Side-chain replacements in an antibody Fv modelled against a Vibrionaceae lysyl-tRNA synthetase

The site on this lysyl-tRNA synthetase posed a mixed chemical problem. Nonpolar side chains on its strands lay among charged residues and exposed loop backbone, so a binder had to cover a hydrophobic surface without leaving nearby polar groups unpaired. All structures and binding outcomes were computed, and none were measured.

Target sequence (possibly a single domain): MKLKQLKSWIQAHPDNVPHCYVIAHAGGAQYVVEVDVKQKLEPLKEDHTDEVMHFDSLDQVSEKLRKIGVKQATLRLMDPYDEFGPAEASCKEDMDITL

Starting Fv: VH: EVQLQESGPSLVKPSQTLSLTCSVTGDSIINHILSWIRKFPGNKLEYMGYIISSRIKNYHPSLKSRISITRDTSKNQYYLQLNSVTTEDTATYYCARYRDEYWGQGTSVTVSS VL: DIVLTQSPATLSVTPGDSVSLSCRASQSVENLLHWYQQKSHESPRLLIKYTSISLSGIPSRFSGSGSGTDFTLSINSVETEDFGMYFCQQRYSNPITFGGGTKLEIK

In silico complex, binder last:
Amino acid sequence: MKLKQLKSWIQAHPDNVPHCYVIAHAGGAQYVVEVDVKQKLEPLKEDHTDEVMHFDSLDQVSEKLRKIGVKQATLRLMDPYDEFGPAEASCKEDMDITL
Amino acid sequence: EVQLQESGPSLVKPSQTLSLTCSVTGDSIINHILSWIRKFPGNKLEYMGYIISSRIKNYHPSLKSRISITRDTSKNQYYLQLNSVTTEDTATYYCARYRDEYWGQGTSVTVSS
Amino acid sequence: DIVLTQSPATLSVTPGDSVSLSCRASQSVENLLHWYQQKSHESPRLLIKYTSISLSGIPSRFSGSGSGTDFTLSINSVETEDFGMYFCQQRYSNPITFGGGTKLEIK
Repeated sequence: MKLKQLKSWIQAHPDNVPHCYVIAHAGGAQYVVEVDVKQKLEPLKEDHTDEVMHFDSLDQVSEKLRKIGVKQATLRLMDPYDEFGPAEASCKEDMDITL
Repeated sequence: EVQLQESGPSLVKPSQTLSLTCSVTGDSIINHILSWIRKFPGNKLEYMGYIISSRIKNYHPSLKSRISITRDTSKNQYYLQLNSVTTEDTATYYCARYRDEYWGQGTSVTVSS
Repeated sequence: DIVLTQSPATLSVTPGDSVSLSCRASQSVENLLHWYQQKSHESPRLLIKYTSISLSGIPSRFSGSGSGTDFTLSINSVETEDFGMYFCQQRYSNPITFGGGTKLEIK
């Protein structure tokens, strides 16, 4: 999903905002956003390049989401072992956050 | 090497505010979650809360009316304030990173007249 | 709040013995159960995360098992450096909580 599509969705349906997941990889250097579209997580992408958006800090991604009208999200903390170990998500931790 | 170090007063009077600092060296704090934990006499541990970012925090419900956790990324420091302390707040206070399991050495605080 | 009950409160052993420390949760915490060691005059140290995953540098004699509500920390052939307090912690539900601890002491 492109950033402009998510922004347009929120403007059209302010009472039905898609749930966003902020994914923090164990490397700690980058964050990505995944949007729940009809029970399927889709990465948030740049409008011009169609590349997955990457953020250098939680402050950065939080500010971006807040500006487009996202007020709540899930912060998903991924363990390095989970990225390279078993395919199950048993080594992740979800935290509800208010933006 | 990442190191965390707590600092602050060792003695605080009842009804005052306890203020502690966690100084971090060896890494920037901007992308880390920091927790405050305390150990009471008798070896009971309480997870007081954590700070995810300058705006995003989680506090233990029993403390939410009198606790504040903040940070200053330019000083690479975290802060704990606990208002209206009583003798029941006598404990060793630790700062610890949420994910990477780095702990400070702890600082002993006594609340007494 | 999820209550973690650790047993026994004190475990007296001779170096070389193998021991098991129990942690029981008041409701399921899935695998979000972690084990800490705290020696005298030291800060807690994480030994095992996610029930069974050892951190780098933790001796192989430490292992974790269990799921849901019943969890075990096993120490195979206790060494003198292992004496101290052991705490379980759950991160399944806020508030994050610790068990009351088990003291491992020399007999």

Numbering is sequential along each chain, rather than by an antibody scheme. H: and L: mark the binder's heavy and light chains, and unprefixed residues belong to the target. Each mutant was made from and compared with the reference, the best design up to that point, beginning with the starting Fv.

1. For the L:Asn31→Gln mutant, predicted affinity fell sharply. In CDR-L1, the asparagine had rested against Ser90 and hydrogen-bonded to its backbone, whereas the mutant could not be placed reliably on the target. Glutamine carries the same amide one methylene farther out, which may have spoiled a bond that depends closely on distance.

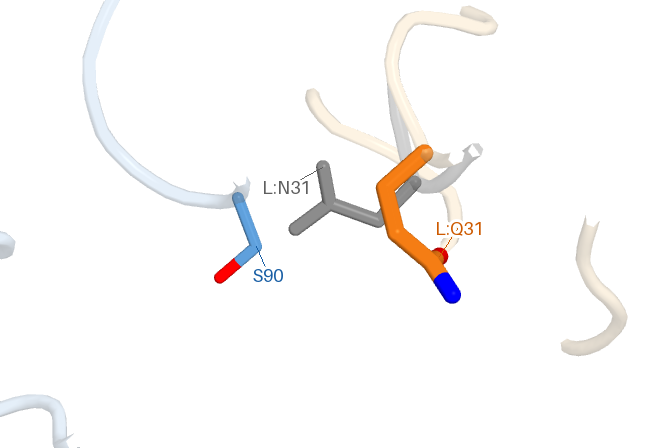
L:Asn31→Gln beside Ser90, with the old side chain in gray, the new one in orange and target residues in blue. Each close-up shows one of several predicted models, with close polar atoms joined by dashes; only those that persist from model to model count as bonds in the text.

2. When H:Ser53→Arg/L:Arg91→Ser was introduced, the predicted verdict was severe impairment. H:Ser53 in CDR-H2 had only grazed Leu58 and Asp59, while L:Arg91 in CDR-L3 had packed against Glu93. No dependable binding mode remained. Crowding at the target helix or loss of a long cation beside Glu93 could each have been responsible.

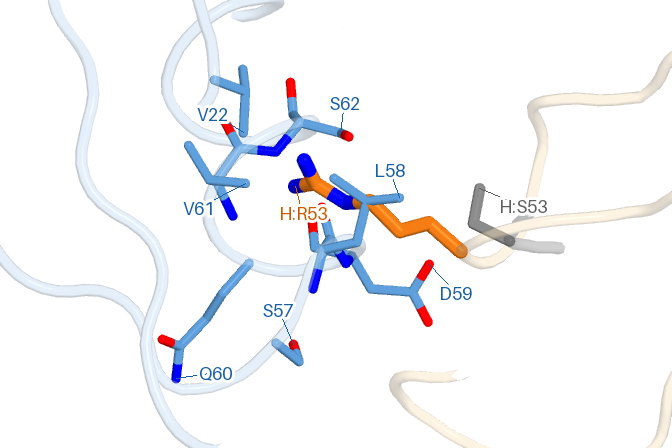
H:Ser53→Arg near Leu58, Asp59 and Ser62, overlaid on the reference pose.

3. L:Ile53→Val left the binder predicted to hold the target about as tightly as before. The CDR-L2 isoleucine had packed against Tyr81, but the shorter valine merely brushed Cys91, and L:Asn31 lost its packing on Ser90. These nonpolar contacts apparently contributed little. The replacement was not kept.

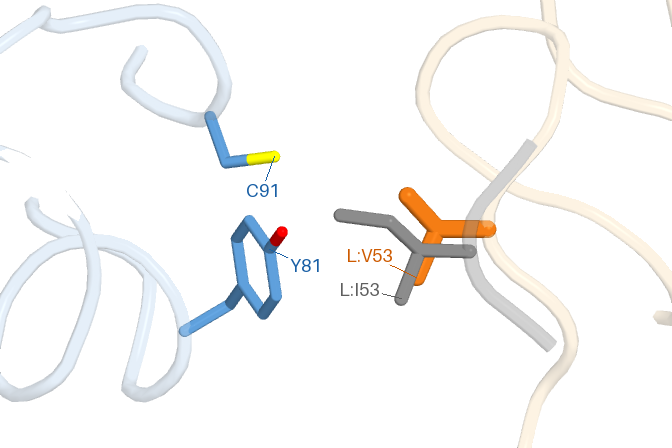
L:Ile53→Val with Tyr81 and Cys91.

4. H:Ser53→Pro was evaluated, and the computed call was strongly unfavorable. The serine's contact with Leu58 and Asp59 had been slight, yet the mutant's position on the target became uncertain. Proline removes a backbone NH and restricts the chain, so distortion of CDR-H2 seemed a likelier cause than the lost contact.

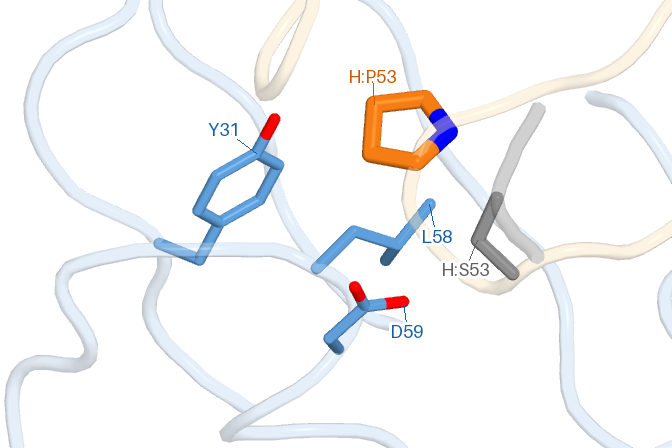
H:Ser53→Pro near Tyr31, Leu58 and Asp59, overlaid on the reference pose.

5. With H:Ile56→Val/H:Arg99→Trp in place, predicted binding dropped steeply. H:Ile56 in CDR-H2 had packed on Ile97, and H:Arg99 in CDR-H3 had lain against Leu77 while hydrogen-bonding to the Met78 backbone. No trustworthy complex emerged. A rigid indole would struggle to copy arginine's flexible reach, but this mutant could not separate the two effects.

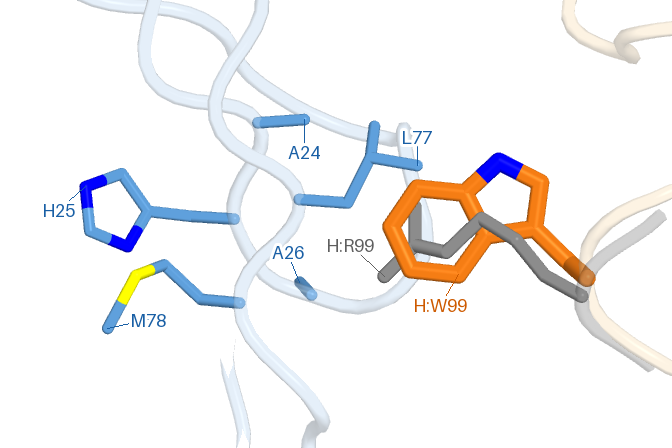
H:Arg99→Trp among His25, Leu77 and Met78.

6. For H:Ile56→Val alone, predicted affinity again fell sharply, and no reliable pose was found. The valine was therefore sufficient for a loss like that of mutant 5, leaving the tryptophan's effect unknown. Shortening the side chain may have weakened packing on Ile97 without offering anything in exchange, although this hardly explained so large an effect.

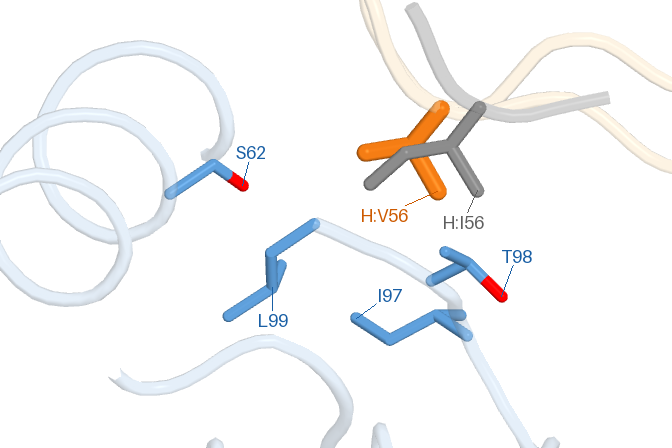
H:Ile56→Val near Ile97, Thr98 and Leu99.

7. Introducing H:Ile52→Trp/L:Tyr50→Phe brought a large predicted impairment. H:Ile52 in CDR-H2 had nestled among Leu58, Leu75 and Met95, and L:Tyr50 in CDR-L2 had packed on Asp79 and Cys91. The mutant could not be docked with confidence. Tryptophan may have overfilled the hydrophobic patch, or the tyrosine hydroxyl may have suited its polar surroundings; neither was tested alone.

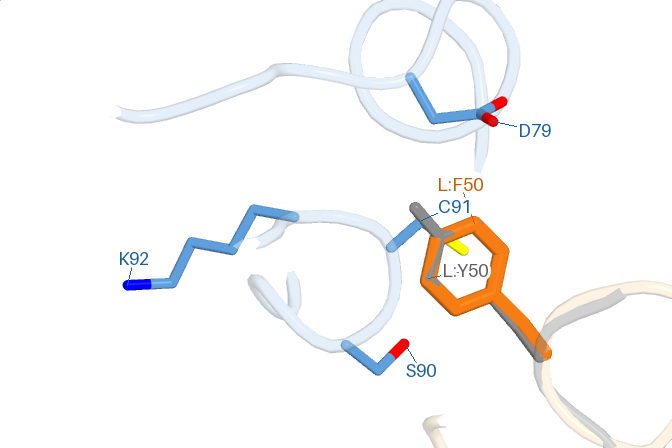
L:Tyr50→Phe near Asp79, Cys91 and Lys92, overlaid on the reference pose.

8. L:Arg91→Lys made the binder grip the target more tightly in the prediction. Lysine packed on Glu93 as arginine had, and H:Asn31 lost its packing on Ser57, so the contacts did not explain the gain. The slimmer cation may simply have fitted better beside the glutamate. This mutant became the reference.

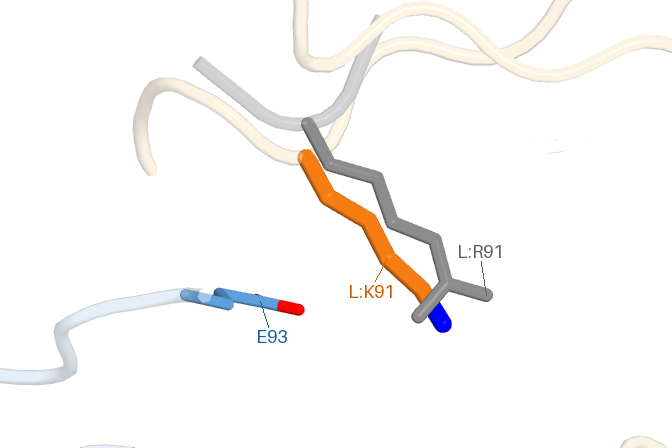
L:Arg91→Lys beside Glu93.

9. The computed call on H:Arg55→Thr was unfavorable. The CDR-H2 arginine had stood close to the like-charged Arg66, which threonine touched only lightly. Removing an apparent repulsion was thus not enough to help, and the contacts gave no clear reason for the decline. The reference was unchanged.

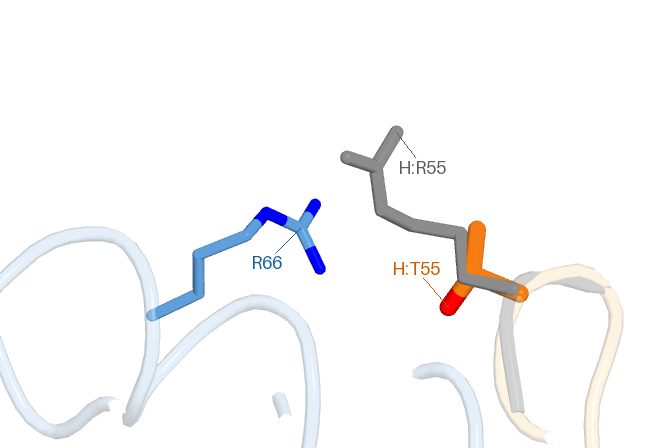
H:Arg55→Thr beside Arg66.

10. With H:His32→Ser/L:Lys91→Arg in place, predicted binding fell greatly. The CDR-H1 histidine had skimmed Gly27, and serine made no persistent contact. The restored arginine formed a salt bridge with Glu93, and H:Ile52 gained packing on Met95. However, hydrogen bonds from the H:Asn31 backbone to Tyr31 and from H:Ser54 to Asp59 disappeared, as did packing of H:Tyr98 on Glu93. The new salt bridge evidently did not offset the losses. Arginine had already been the weaker option in mutant 8, and the serine may have further unsettled the heavy-chain loops.

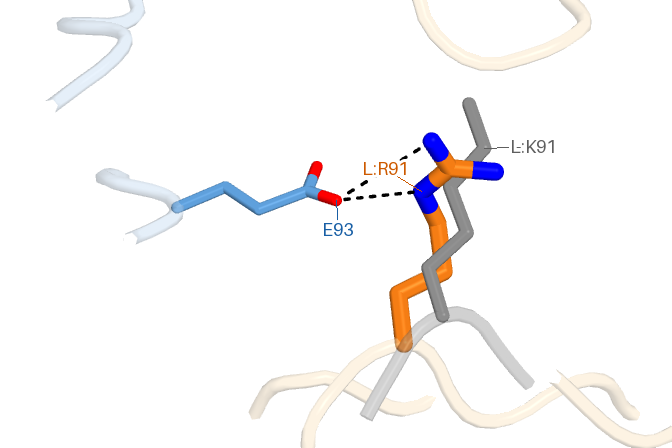
L:Lys91→Arg beside Glu93.

11. For the H:Asn31→His/H:Arg55→Thr mutant, predicted affinity rose. In CDR-H1, histidine kept the asparagine's backbone hydrogen bond to Tyr31, and also packed on Ala29 and bonded to the Asp56 backbone. H:Thr55 no longer faced Arg66 with a like charge but made no lasting contact. Elsewhere, H:Ile33 and H:Ser53 gained packing on Leu58, and H:Arg99 bonded to the His25 backbone. Because the threonine alone had been detrimental on the same reference, the gain pointed to histidine, whose ring offers both a packing face and hydrogen-bonding nitrogens. Both replacements were carried forward.

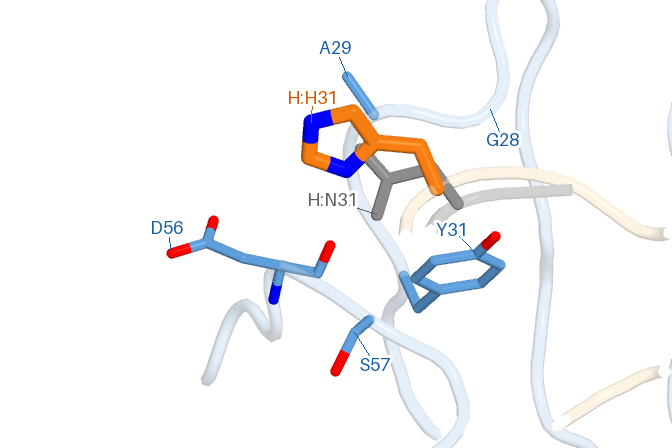
H:Asn31→His among Ala29, Tyr31 and Asp56.

12. When H:Ile33→Val/H:Tyr98→Ile was introduced, the predicted verdict was severe impairment. H:Ile33 in CDR-H1 had packed on Leu58 and Leu77. H:Tyr98 in CDR-H3 had covered Leu77, Glu93 and Met95 and hydrogen-bonded to Glu93. The mutant had no convincing pose. Both replacements removed bulk over Leu77, and isoleucine cannot supply tyrosine's hydrogen bond, so either could have undermined the interface.

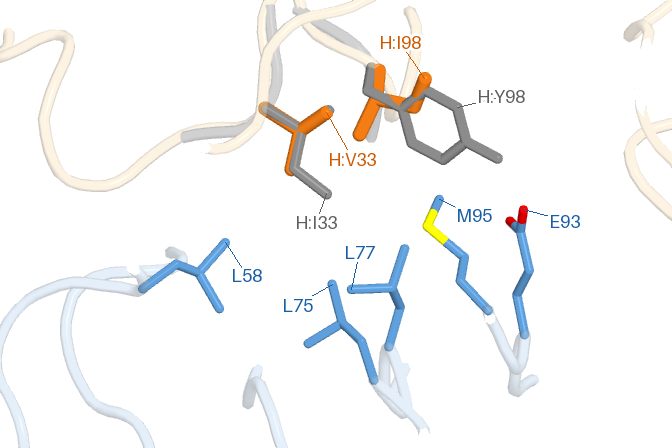
H:Ile33→Val/H:Tyr98→Ile near Leu58, Leu77, Glu93 and Met95, overlaid on the reference pose.

13. H:His31→Asn/H:Arg99→Leu left the binder predicted to hold far less tightly, with no well-defined placement. The first replacement removed the histidine that had engaged Ala29, Tyr31 and Asp56. The second offered a side chain able to pack on Leu77 but unable to reproduce arginine's hydrogen bonds to the His25 and Met78 backbone. Both probably contributed.

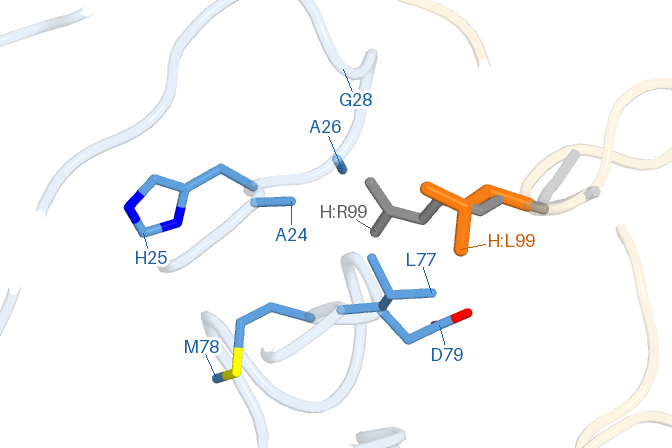
H:Arg99→Leu near His25, Leu77 and Met78, overlaid on the reference pose.

14. H:Arg99→Tyr/L:Leu32→Lys was evaluated, and the computed call was strongly unfavorable. Tyrosine packed on Gly27, Leu77 and Pro80 but lost the bonds to the His25 and Met78 backbone. In CDR-L1, lysine exchanged leucine's packing on Glu93 for a hydrogen bond to the Lys92 backbone. H:Ile56 gained contact with Leu58, while the H:His31–Tyr31 bond, H:Ile33 packing on Leu58 and H:Ser53 packing on Asp59 were lost. Added aromatic surface seemed a poor trade for backbone hydrogen bonds, though the lysine may have shared responsibility.

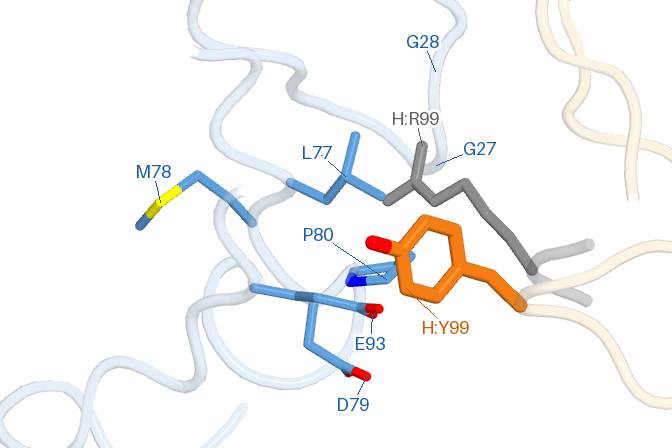
H:Arg99→Tyr among Gly27, Leu77, Met78 and Pro80.

15. With H:Ile33→Tyr/H:Ile56→Pro in place, predicted binding dropped steeply. The isoleucines had packed on Leu58 and Leu77 and on Ile97, respectively, and without them no credible pose was obtained. Tyrosine may have been too large for the space between the leucines, and proline may have bent CDR-H2.

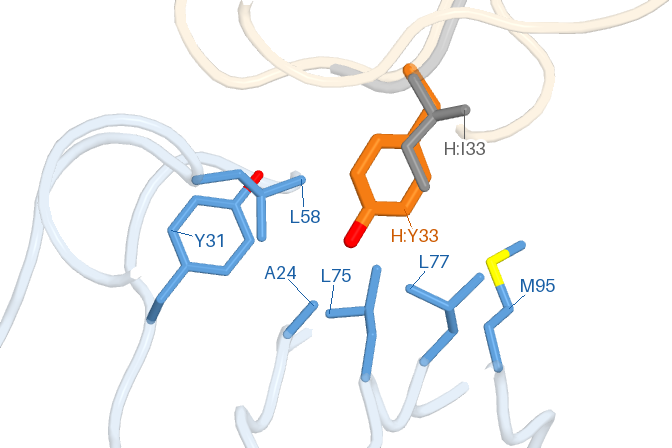
H:Ile33→Tyr near Leu58, Leu75 and Leu77, overlaid on the reference pose.

16. For the H:Ile56→Ser/L:Ile53→Leu mutant, predicted affinity rose. Serine gave up packing on Ile97 for a hydrogen bond to the Thr98 backbone, which H:Thr55 also engaged. H:Ile52 gained packing on Met95 and Ile97, while it and H:Ile33 lost contact with Leu58, and H:Ser53 lost packing on Asp59. L:Leu53 kept the contact that isoleucine by then made with Cys91 and added Asp82. CDR-H2 appeared to have settled toward the target's last strand, using a hydroxyl that valine and proline at H:56 had lacked. Neither replacement could be credited alone, and both entered the reference.

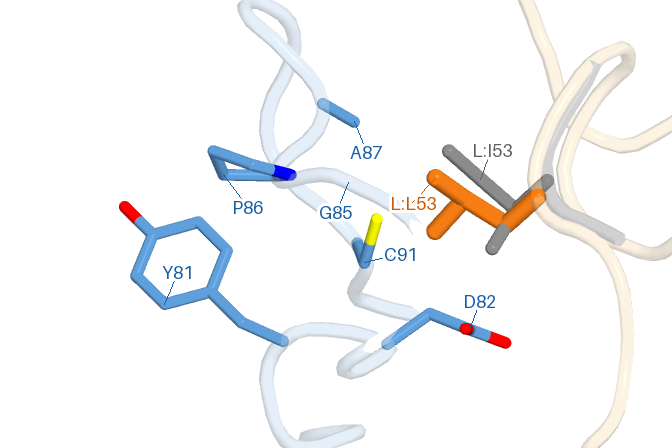
L:Ile53→Leu near Tyr81, Asp82 and Cys91.

17. Introducing H:Tyr50→Arg produced essentially no predicted change. The CDR-H2 tyrosine had packed on Met95, which arginine only grazed. The ring was apparently dispensable, perhaps because H:Ile52 and H:Tyr98 also covered that methionine in the reference. The replacement was not adopted.

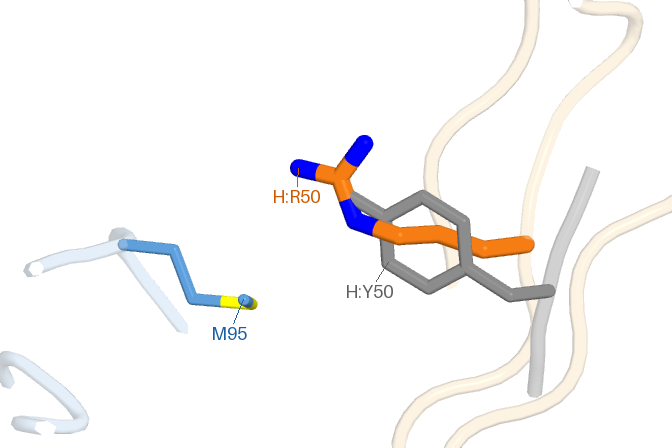
H:Tyr50→Arg beside Met95.

Mutant 16 was the best design overall, with a confidently modelled interface and predicted binding far better than that of the starting Fv. It carried H:Asn31→His/H:Arg55→Thr/H:Ile56→Ser/L:Ile53→Leu/L:Arg91→Lys.

Final Fv: VH: EVQLQESGPSLVKPSQTLSLTCSVTGDSIIHHILSWIRKFPGNKLEYMGYIISSTSKNYHPSLKSRISITRDTSKNQYYLQLNSVTTEDTATYYCARYRDEYWGQGTSVTVSS VL: DIVLTQSPATLSVTPGDSVSLSCRASQSVENLLHWYQQKSHESPRLLIKYTSLSLSGIPSRFSGSGSGTDFTLSINSVETEDFGMYFCQQKYSNPITFGGGTKLEIK

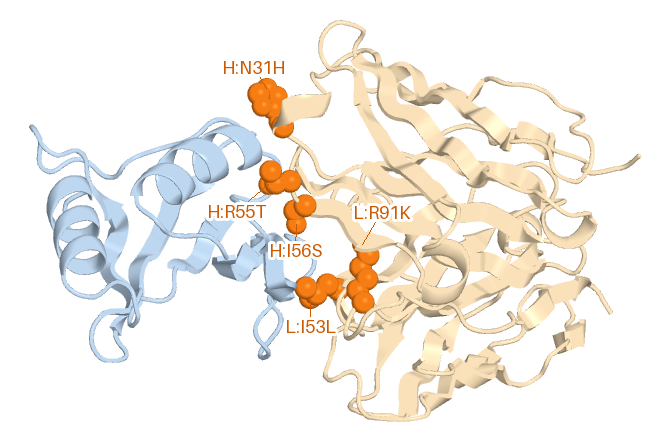
The final complex, with the target in pale blue, the binder in pale orange and side chains differing from the start as orange spheres.

For this target, the predictions favored a closely fitted hydrophobic center, with isoleucines at H:33 and H:52 and tyrosine at H:98 covering Leu77, Met95 and Ile97, and the tyrosine also bonding to Glu93. Around it they favored polar side chains able to reach the target's backbone: histidine at H:31 for Asp56, arginine at H:99 for His25 and Met78, and asparagine at L:31 for Ser90. Small hydroxyl residues at H:55 and H:56 bonded to the backbone around Thr98, although each helped only as part of a paired replacement.

Acidic residues were met by complementary partners. Lysine was preferred to arginine at L:91 beside Glu93, and H:Ser54 hydrogen-bonded to Asp59. The framework residues H:Arg71 and L:Lys49, never varied, formed salt bridges with Asp59 and Asp79. H:50 and L:53 were comparatively tolerant.

The predictions argued most directly against glutamine at L:31, proline at H:53 and valine at H:56. Evidence from paired replacements also weighed against resizing the central hydrophobic residues or exchanging H:Arg99 for leucine or an aromatic residue. Neither adding a salt bridge nor removing a like charge was sufficient to improve predicted binding.